Researcher: What surface does this minibinder cover on its target, the HTH cro/C1-type domain-containing protein from Phascolarctobacterium?

The target sequence is: MEKSTEDLQSELTQAQSYDEFYYKNTSEIKFPSAVDYLNYLLDLKGITNKADFIKKTNLERTYVYHILNGNKNPGRDKLIILALAAQANITETQNLLKYAGERPLYVRDRRDGLIFYAIEHGKDLDAVNILLDENNLEILK

The 85-residue starting binder is: SETRDFLAKLLRDLEAAKEQYRAAGGPDDKKTEAEFLAFRAKFERFDALGGSDEEYAAFYKANEDVISAQIRRLLAIREFLRAMQ

In silico complex, binder last:
């Protein structure tokens, strides 16, 4: 059973030492790579056909394979594209961005809010890009 | 239905975008034009039957790849036109 981030923060604030916190919470202290998390999502979602996945990204095939193998580090918009193609929910998308060291989708940013809304409503990449384009916002590419 | 309205709008918008693209000197692509015309004809024949929401959803699913290609074409043309301003 996973502790909340708020619970862990509270424990850190009250800890007598960092080692005390770490020993108590070893299983909670995990930070996968973005590529490991992405591959985990593909497995979780039952996405076994890489060609179909790549087609959904509208990205070049060799580039996507390099990302999945850990040979290339995609930028923030590329990560959002990959999350959409993997059918990630909002929590999974935010985790992917976090593990890549990218800023989360921030709902007070108009473009991020549109993407957030689209993910919450089960829209795919093409639908998100139509929505972005109709609102005069840069599409995901 | 919402799916019907989306597809009808997509086809209208793409037709208008193609006209603007041609007028702006966009290169002719016979293969993508043939794909558009074939899909529009297929949709128009299907739409004439006046089906249920479920039937339009099934039509969308069955034609998912070509619909995606049309959406991506529309977005690419609009990007080109924006860059010409």
């Amino acid at each position: 059973m996973e502790k909340s981030t708020e619970d862990l923060q509270s424990e850190l604030t009250q800890a007598q030492s960092y080692d005390e916190f770490y020993y108590k919470n070893t299983s909670e202290i995990k930070f996968p790579s973005a590529v490991d998390y992405l591959n985990y999502l593909l497995d979780l979602k039952g996405i076994t056909n890489k060609a179909d996945f790549i087609k959904k990204t509208n990205l070049e095939r060799t580039y996507v394979y390099h990302i999945l193998n850990g040979n290339k580090n995609p930028g923030r918009d590329k990560l959002i594209i990959l999350a959409l193609a993997a059918q990630a929910n909002i929590t999974e998308t935010q985790n992917l961005l976090k593990y890549a060291g990218e800023r989360p989708l921030y709902v007070r940013d108009r473009r991020d809010g549109l993407i957030f809304y689209a993910i919450e409503h089960g829209k795919d990449l093409d639908a998100v890009n139509i929505l972005l384009d109709e609102n005069n916002l840069e599409i995901l590419k | 239905s919402e799916t019907r309205d989306f597809l009808a709008k997509l086809l209208r918008d793409l037709e208008a975008a193609k006209e603007q693209y041609r007028a702006a000197g966009g290169p002719d692509d016979k293969k993508t034009e043939a794909e558009f015309l074939a899909f529009r004809a297929k949709f128009e024949r299907f739409d004439a039957l006046g089906g249920s929401d479920e039937e339009y959803a099934a039509f969308y699913k069955a034609n998912e790849d070509v619909i995606s290609a049309q959406i991506r074409r529309l977005l690419a043309i609009r990007e080109f036109l924006r860059a010409m301003q």

Modeller: It covers a largely helical, charged surface around the hydrophobic I130. The structures and binding effects are all predictions and may be mistaken.

The binder's third helix makes most of the contact. Its I71 rests against target D126 and I130, and its L75 against N129, I130 and D133. Binder S68 hydrogen-bonds to D126. Binder R72 lies along target N58 and D126, hydrogen-bonding to the former and forming a salt bridge with the latter, and also bonds to the backbone of target K55 and K56. Binder D65, R78 and E79 form salt bridges with target K55, D133 and K141, respectively, while K9 on the binder's first helix pairs with target E134.

Researcher: How does a candidate with R72H/L74M fare?

Modeller: Predicted binding is about the same, so the start remains the running best. Histidine touches target N58 and hydrogen-bonds to D126, but lacks arginine's salt bridge and backbone bonds. Binder position 74 makes no lasting contact with either side chain. The contacts don't explain why the losses cost so little.

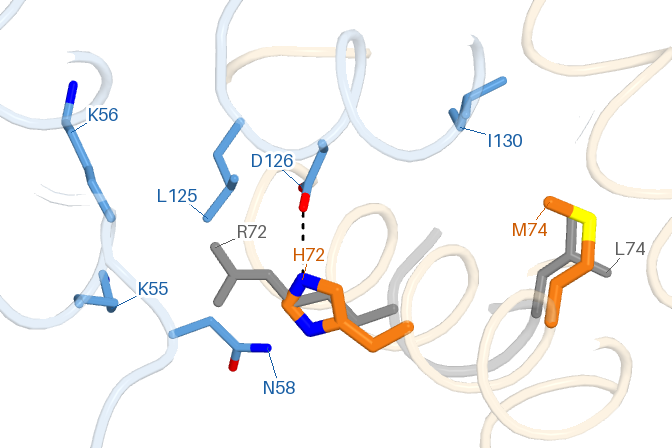
R72H/L74M near target K55, K56, N58, D126 and I130, with old side chains gray, new ones orange and target residues blue. In every panel, a dashed line is a polar contact in that particular model; the text goes by what most predictions agree on, which may be fewer bonds.

Researcher: What about R72F?

Modeller: Predicted binding is much weaker, and the binder has no reliable placement. Phenylalanine offers neither charge nor side-chain hydrogen bonds, so its bulky ring probably suits the polar patch around target N58 and D126 poorly.

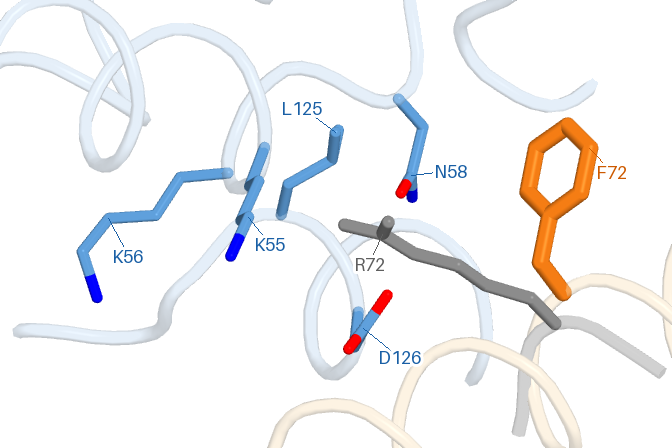
R72F beside target K55, K56, N58 and D126.

Researcher: And F6Y/E55D?

Modeller: That is a predicted gain, and it becomes the running best. On the binder's first helix, F6 has no persistent contact, whereas Y6 grazes target A127 and I130. Binder position 55 has no steady partner before or after. The tyrosine's touch may help, but neither edit can be credited separately.

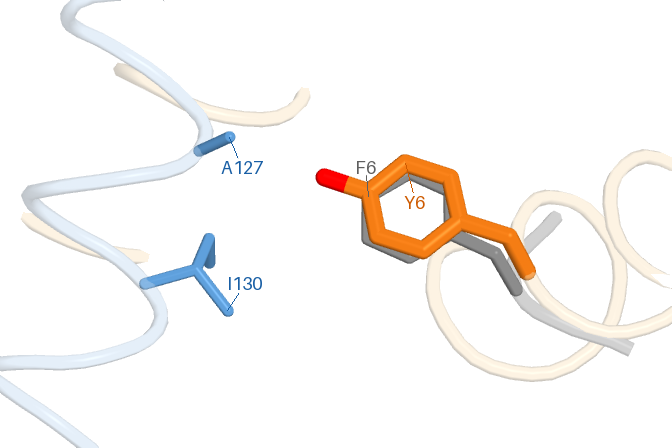
F6Y with target A127 and I130.

Researcher: What does L75M do on that background?

Modeller: It is predicted to be deleterious. Methionine keeps leucine's contacts with target N129, I130 and D133 and reaches I139 too. Elsewhere, binder Y6 settles against I130, while R72 loses its hydrogen bond to target N58. The longer, more flexible side chain may fit less well despite touching more.

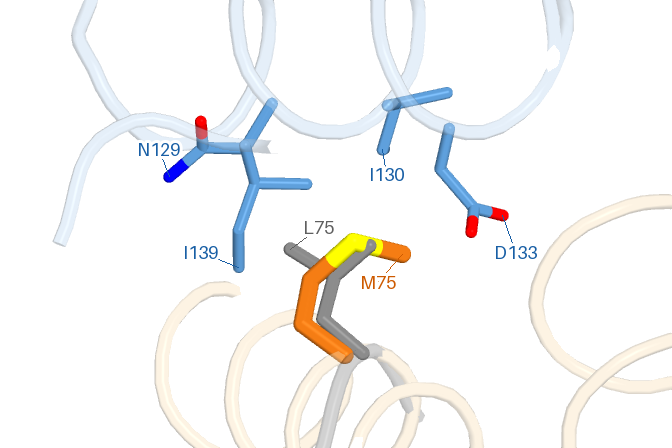
L75M among target N129, I130, D133 and I139.

Researcher: How does Y6I compare?

Modeller: It is predicted to be neutral, and tyrosine stays. Isoleucine gives up the light touch on target A127 and I130, and binder R72 loses its hydrogen bond to N58. This suggests that the tyrosine's ring and hydroxyl are dispensable here.

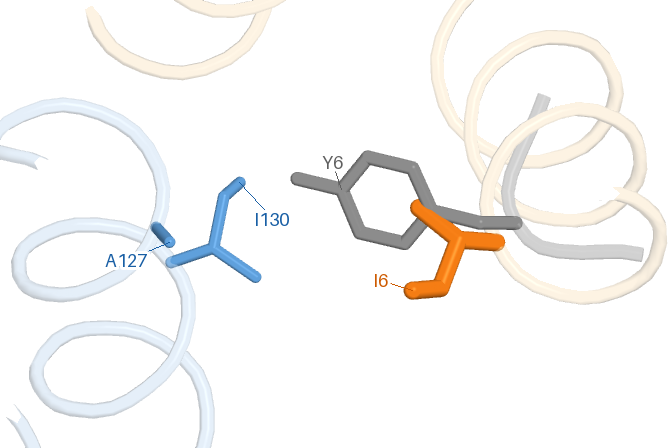
Y6I next to target A127 and I130.

Researcher: What happens with S68H/R72Q?

Modeller: Predicted binding is essentially unchanged, so the pair is not kept. Where serine bonds only to target D126, H68 lies against both N58 and D126 and hydrogen-bonds to them. Q72 bonds to both as well, but lacks arginine's salt bridge and backbone bonds. Binder E2 gains a salt bridge to target K123, and binder Y6 and R78 gain packing against I130 and D133, respectively, while L75 leaves I130. These exchanges may roughly cancel.

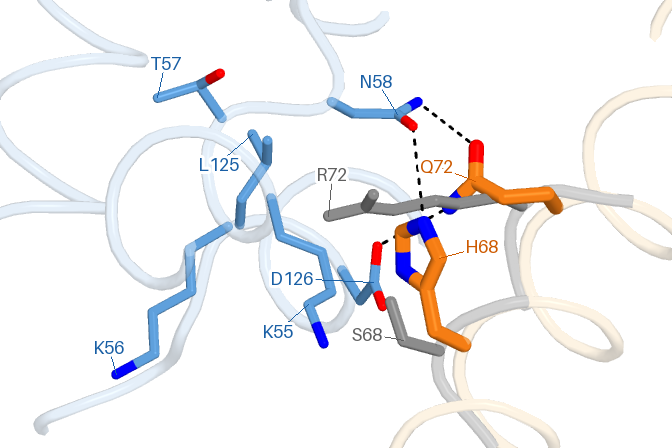
S68H/R72Q with target K55, K56, N58 and D126.

Researcher: And R72Q alone?

Modeller: Predicted binding is weaker than for the running best. Glutamine holds on to target N58 but loses D126 and the backbone of K55 and K56. The previous candidate differs only by S68H, so that histidine appears to compensate, perhaps by engaging N58 and D126 together.

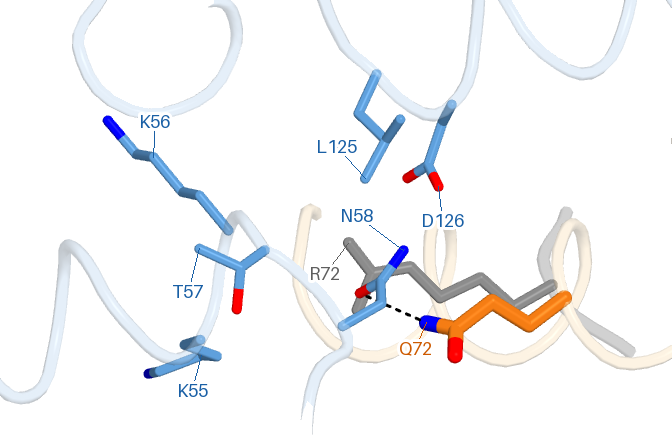
R72Q near target K55 through N58 and D126.

Researcher: What is the effect of L75Q?

Modeller: It is predicted to be strongly deleterious, and no dependable bound arrangement emerges. Leucine sits against target I130 as well as N129 and D133. Glutamine is similar in size, but its amide would probably have to shed water beside the hydrophobic I130 without finding good hydrogen bonds in return.

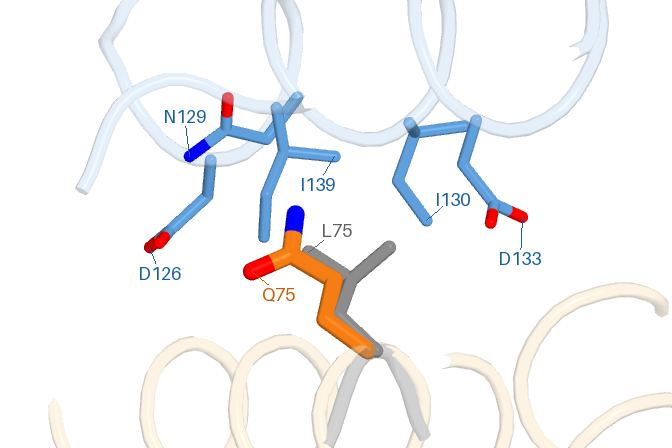
L75Q overlaid on the earlier design's pose, with target N129, I130, D133 and I139.

Researcher: What comes of K18I/S68H?

Modeller: A large predicted loss. H68 keeps serine's hydrogen bond to target D126, presses against that residue and bonds to D124, but the binder shifts position. Binder residue 18 has no stable contact in either form. Histidine might crowd the retained R72, or K18I might disturb the binder itself; this candidate cannot separate them.

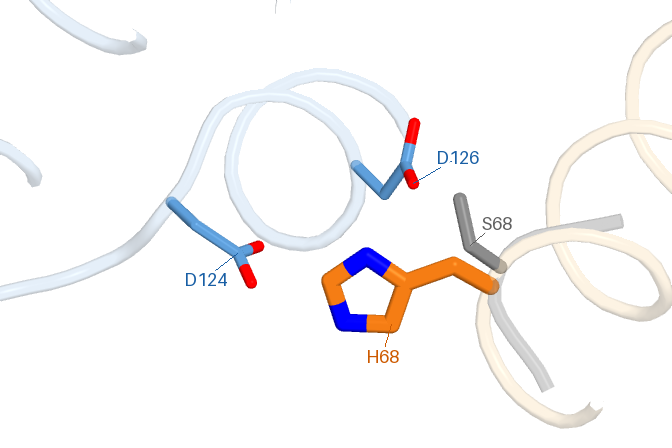
S68H beside target D124 and D126.

Researcher: How does R78A turn out?

Modeller: Predicted binding is far weaker, and the binder's position becomes uncertain. Alanine is short and uncharged, so it cannot replace arginine's salt bridge with target D133. That pairing probably helps anchor this end of the third helix.

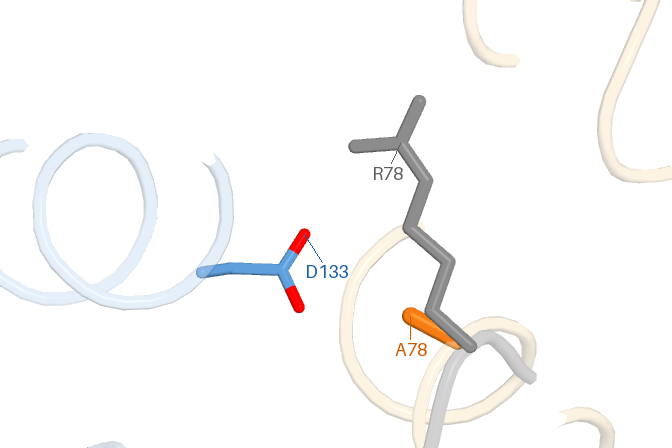
R78A with target D133.

Researcher: What does R72H do without L74M?

Modeller: It gives a predicted loss. As before, histidine rests on target N58 and hydrogen-bonds to D126, giving up the salt bridge and the bonds to the K55 and K56 backbone. Its shorter reach may be the cost. The earlier histidine candidate has the same contacts at this position yet comes out neutral. Both L74M and the background differ, so the reason remains open.

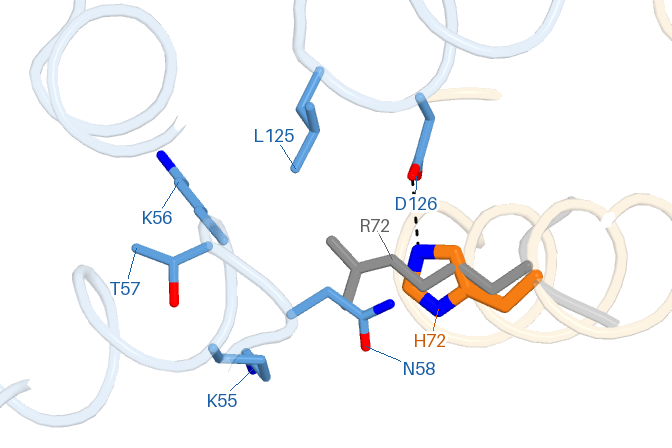
R72H near target K55 through N58 and D126.

Researcher: And D65R?

Modeller: The predicted loss is large, with no trustworthy placement of the binder. Aspartate forms a salt bridge with target K55. Arginine removes that attraction and brings a positive charge toward K55 and its neighbor K56, which probably repel it.

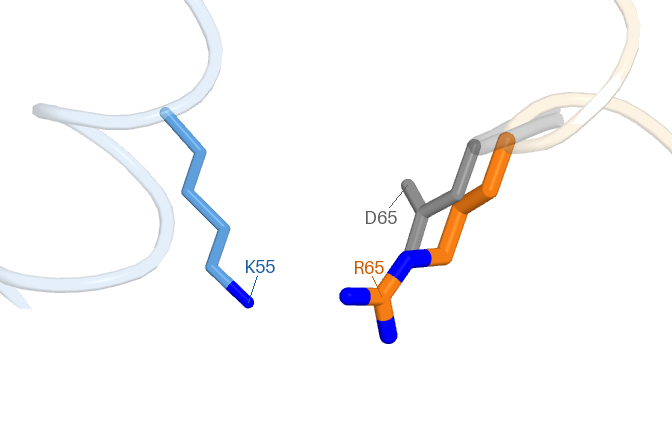
D65R with target K55.

Researcher: Where does R72S land?

Modeller: Predicted binding is weaker. Serine only brushes target N58 and appears too short for arginine's bonds to D126 and the K55 and K56 backbone. Binder Y6 gains packing on target I130 while L75 loses it. The penalty is milder than phenylalanine's on the starting design, which suggests this patch tolerates a small polar group more readily than a large hydrophobic one.

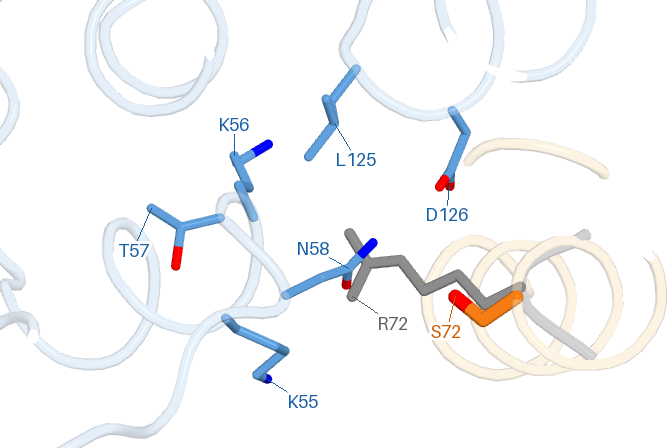
R72S alongside target K55, K56, N58 and D126.

Researcher: What about R78E?

Modeller: It is predicted to be highly deleterious, and the complex has no clear arrangement. The salt bridge partner of target D133 is replaced by another acid, which should repel it. Since alanine also fares very poorly, losing the arginine may be enough to account for this even without repulsion.

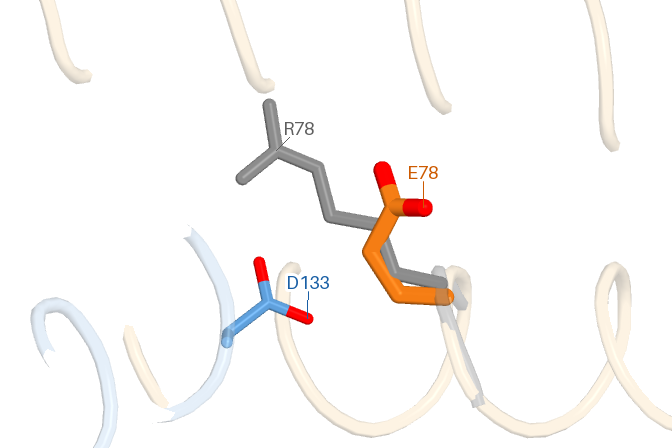
R78E superimposed on the earlier design's pose, beside target D133.

Researcher: How does the K9R/R72F candidate do?

Modeller: Predicted binding is much weaker, and neither new side chain can be placed reliably. Arginine at binder position 9 keeps the positive charge that pairs with target E134, whereas phenylalanine cannot make R72's polar bonds. R72F alone causes a similar loss on the starting design, so it is the likelier cause, and the effect of K9R stays unknown.

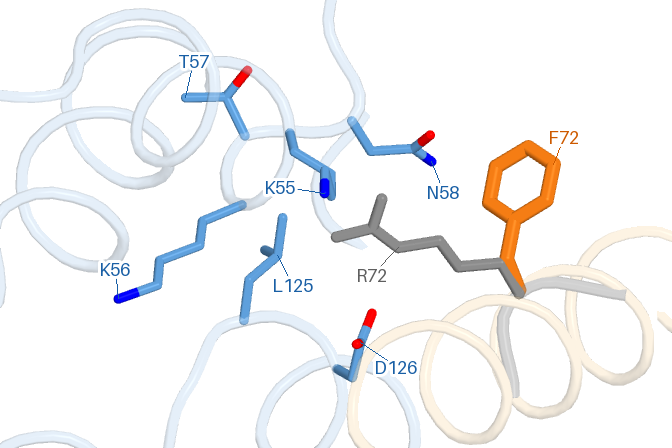
R72F laid over the earlier design's pose, near target K55, K56, N58 and D126.

Researcher: What happens with Y6E?

Modeller: A large predicted loss follows, leaving the binding geometry in doubt. Tyrosine lightly touches target A127 and I130, and glutamate would put a charge by these nonpolar side chains, on a helix already rich in acids. With isoleucine tolerated, the trouble is more plausibly the added charge than the missing ring.

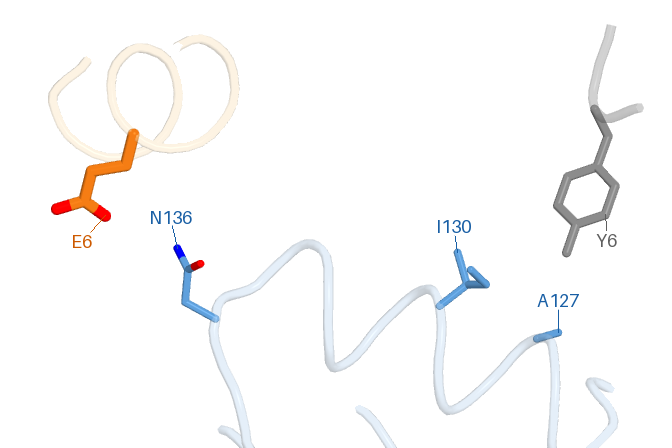
Y6E overlaid on the earlier design's pose, with target A127, I130 and N136.

Researcher: And I71V?

Modeller: It is predicted to be beneficial and joins F6Y/E55D in the running best. Valine is one carbon smaller but still rests on target D126 and I130. Binder Y6 now sits firmly against A127 and I130, and binder E2 forms a salt bridge with target K123. Meanwhile, binder L75 comes off I130, and R72 loses its packing on D126 and its bond to the K56 backbone. The smaller side chain may let the first helix settle closer to the target.

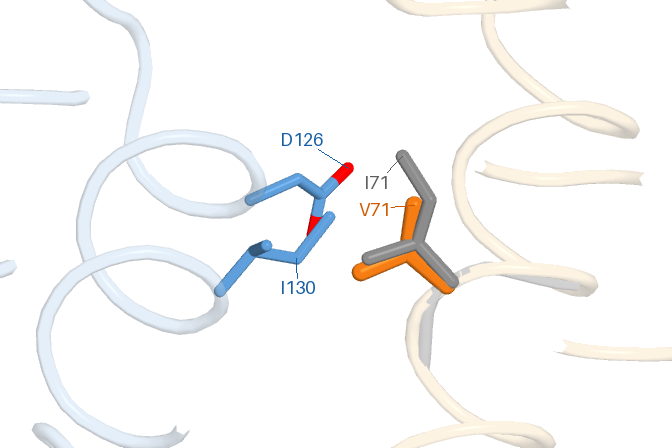
I71V against target D126 and I130.

Researcher: What does R72Q do on this background?

Modeller: Predicted binding is stronger, and this candidate becomes the running best. Here arginine lies on target N58 and hydrogen-bonds to it and to the K55 backbone, whereas glutamine merely skims N58, so the contacts don't explain the gain. The same edit is a predicted loss when binder position 71 is isoleucine. With valine there, arginine no longer engages D126, so replacing it may sacrifice less.

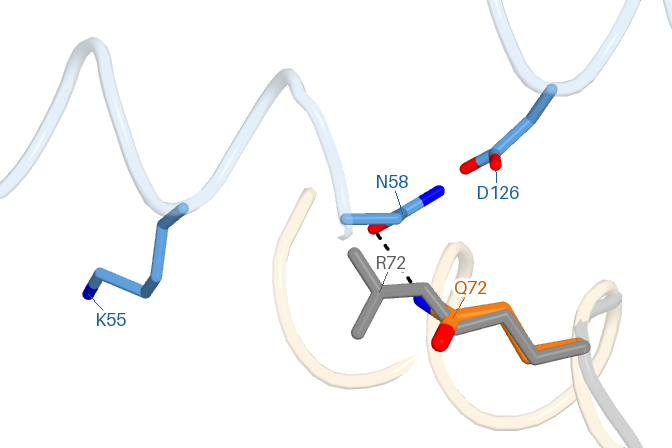
R72Q with target K55, N58 and D126.

Researcher: How does V71L compare?

Modeller: It brings a large predicted loss and is not kept. Valine fits against target D126 and I130, while leucine leaves the binder without a convincing placement. Leucine is the same size as the original isoleucine, so shape is the likely issue: valine and isoleucine branch next to the backbone, whereas leucine branches farther out, where it may collide with the target.

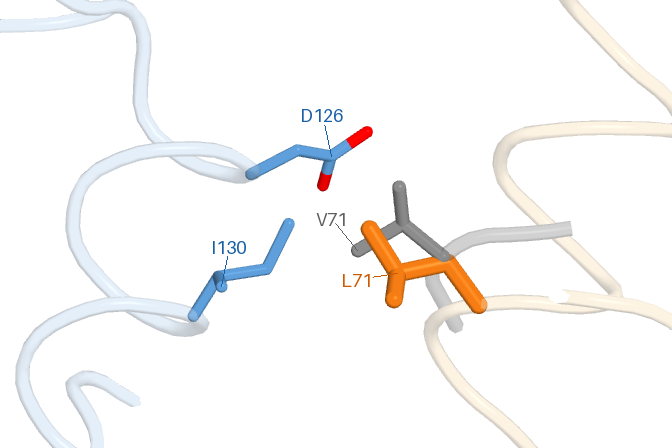
V71L beside target D126 and I130.

Researcher: Which design is the best overall?

Modeller: The one carrying F6Y/E55D/I71V/R72Q, whose predicted binding is far stronger than the start's and whose interface is modelled with confidence.

Its sequence is: SETRDYLAKLLRDLEAAKEQYRAAGGPDDKKTEAEFLAFRAKFERFDALGGSDEDYAAFYKANEDVISAQVQRLLAIREFLRAMQ

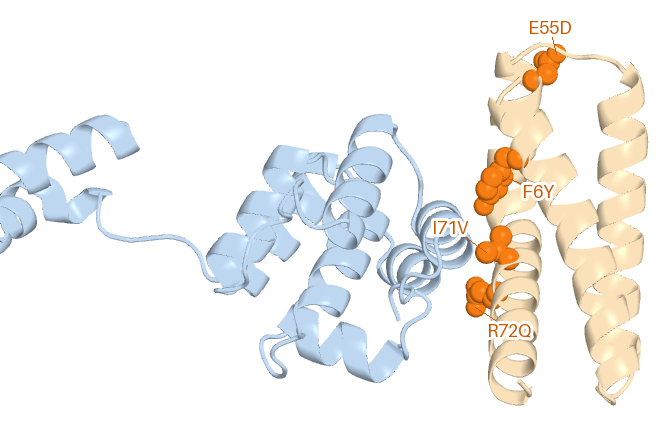
The whole final complex, with the target pale blue, the binder pale orange and the side chains that differ from the start as orange spheres.

Researcher: What does this target want from a binder?

Modeller: The predictions favor closely fitted, largely nonpolar side chains around target I130. Valine does best at binder position 71, leucine beats methionine and glutamine at 75, and tyrosine at 6 covers target A127 and I130, though isoleucine is tolerated there on an earlier background.

Around that center, they favor complementary charges, above all binder D65 facing target K55 and binder R78 facing target D133. The final model also pairs binder E2, K9, E79 and R82 with target K123, E134, K141 and D133, respectively, and has binder Y60 and S68 hydrogen-bonding to target D124 and D126, though no candidate isolates the value of those bonds. Binder D13 and K61 sit near like charges, target E134 and K56, at an unknown cost.

Binder position 72 is best kept polar, and the choice depends on its neighbor: arginine is favored beside I71, glutamine beside V71. The predictions argue against phenylalanine at 72, leucine at 71, an acid at 6, a reversed charge at 65 and the loss of arginine at 78.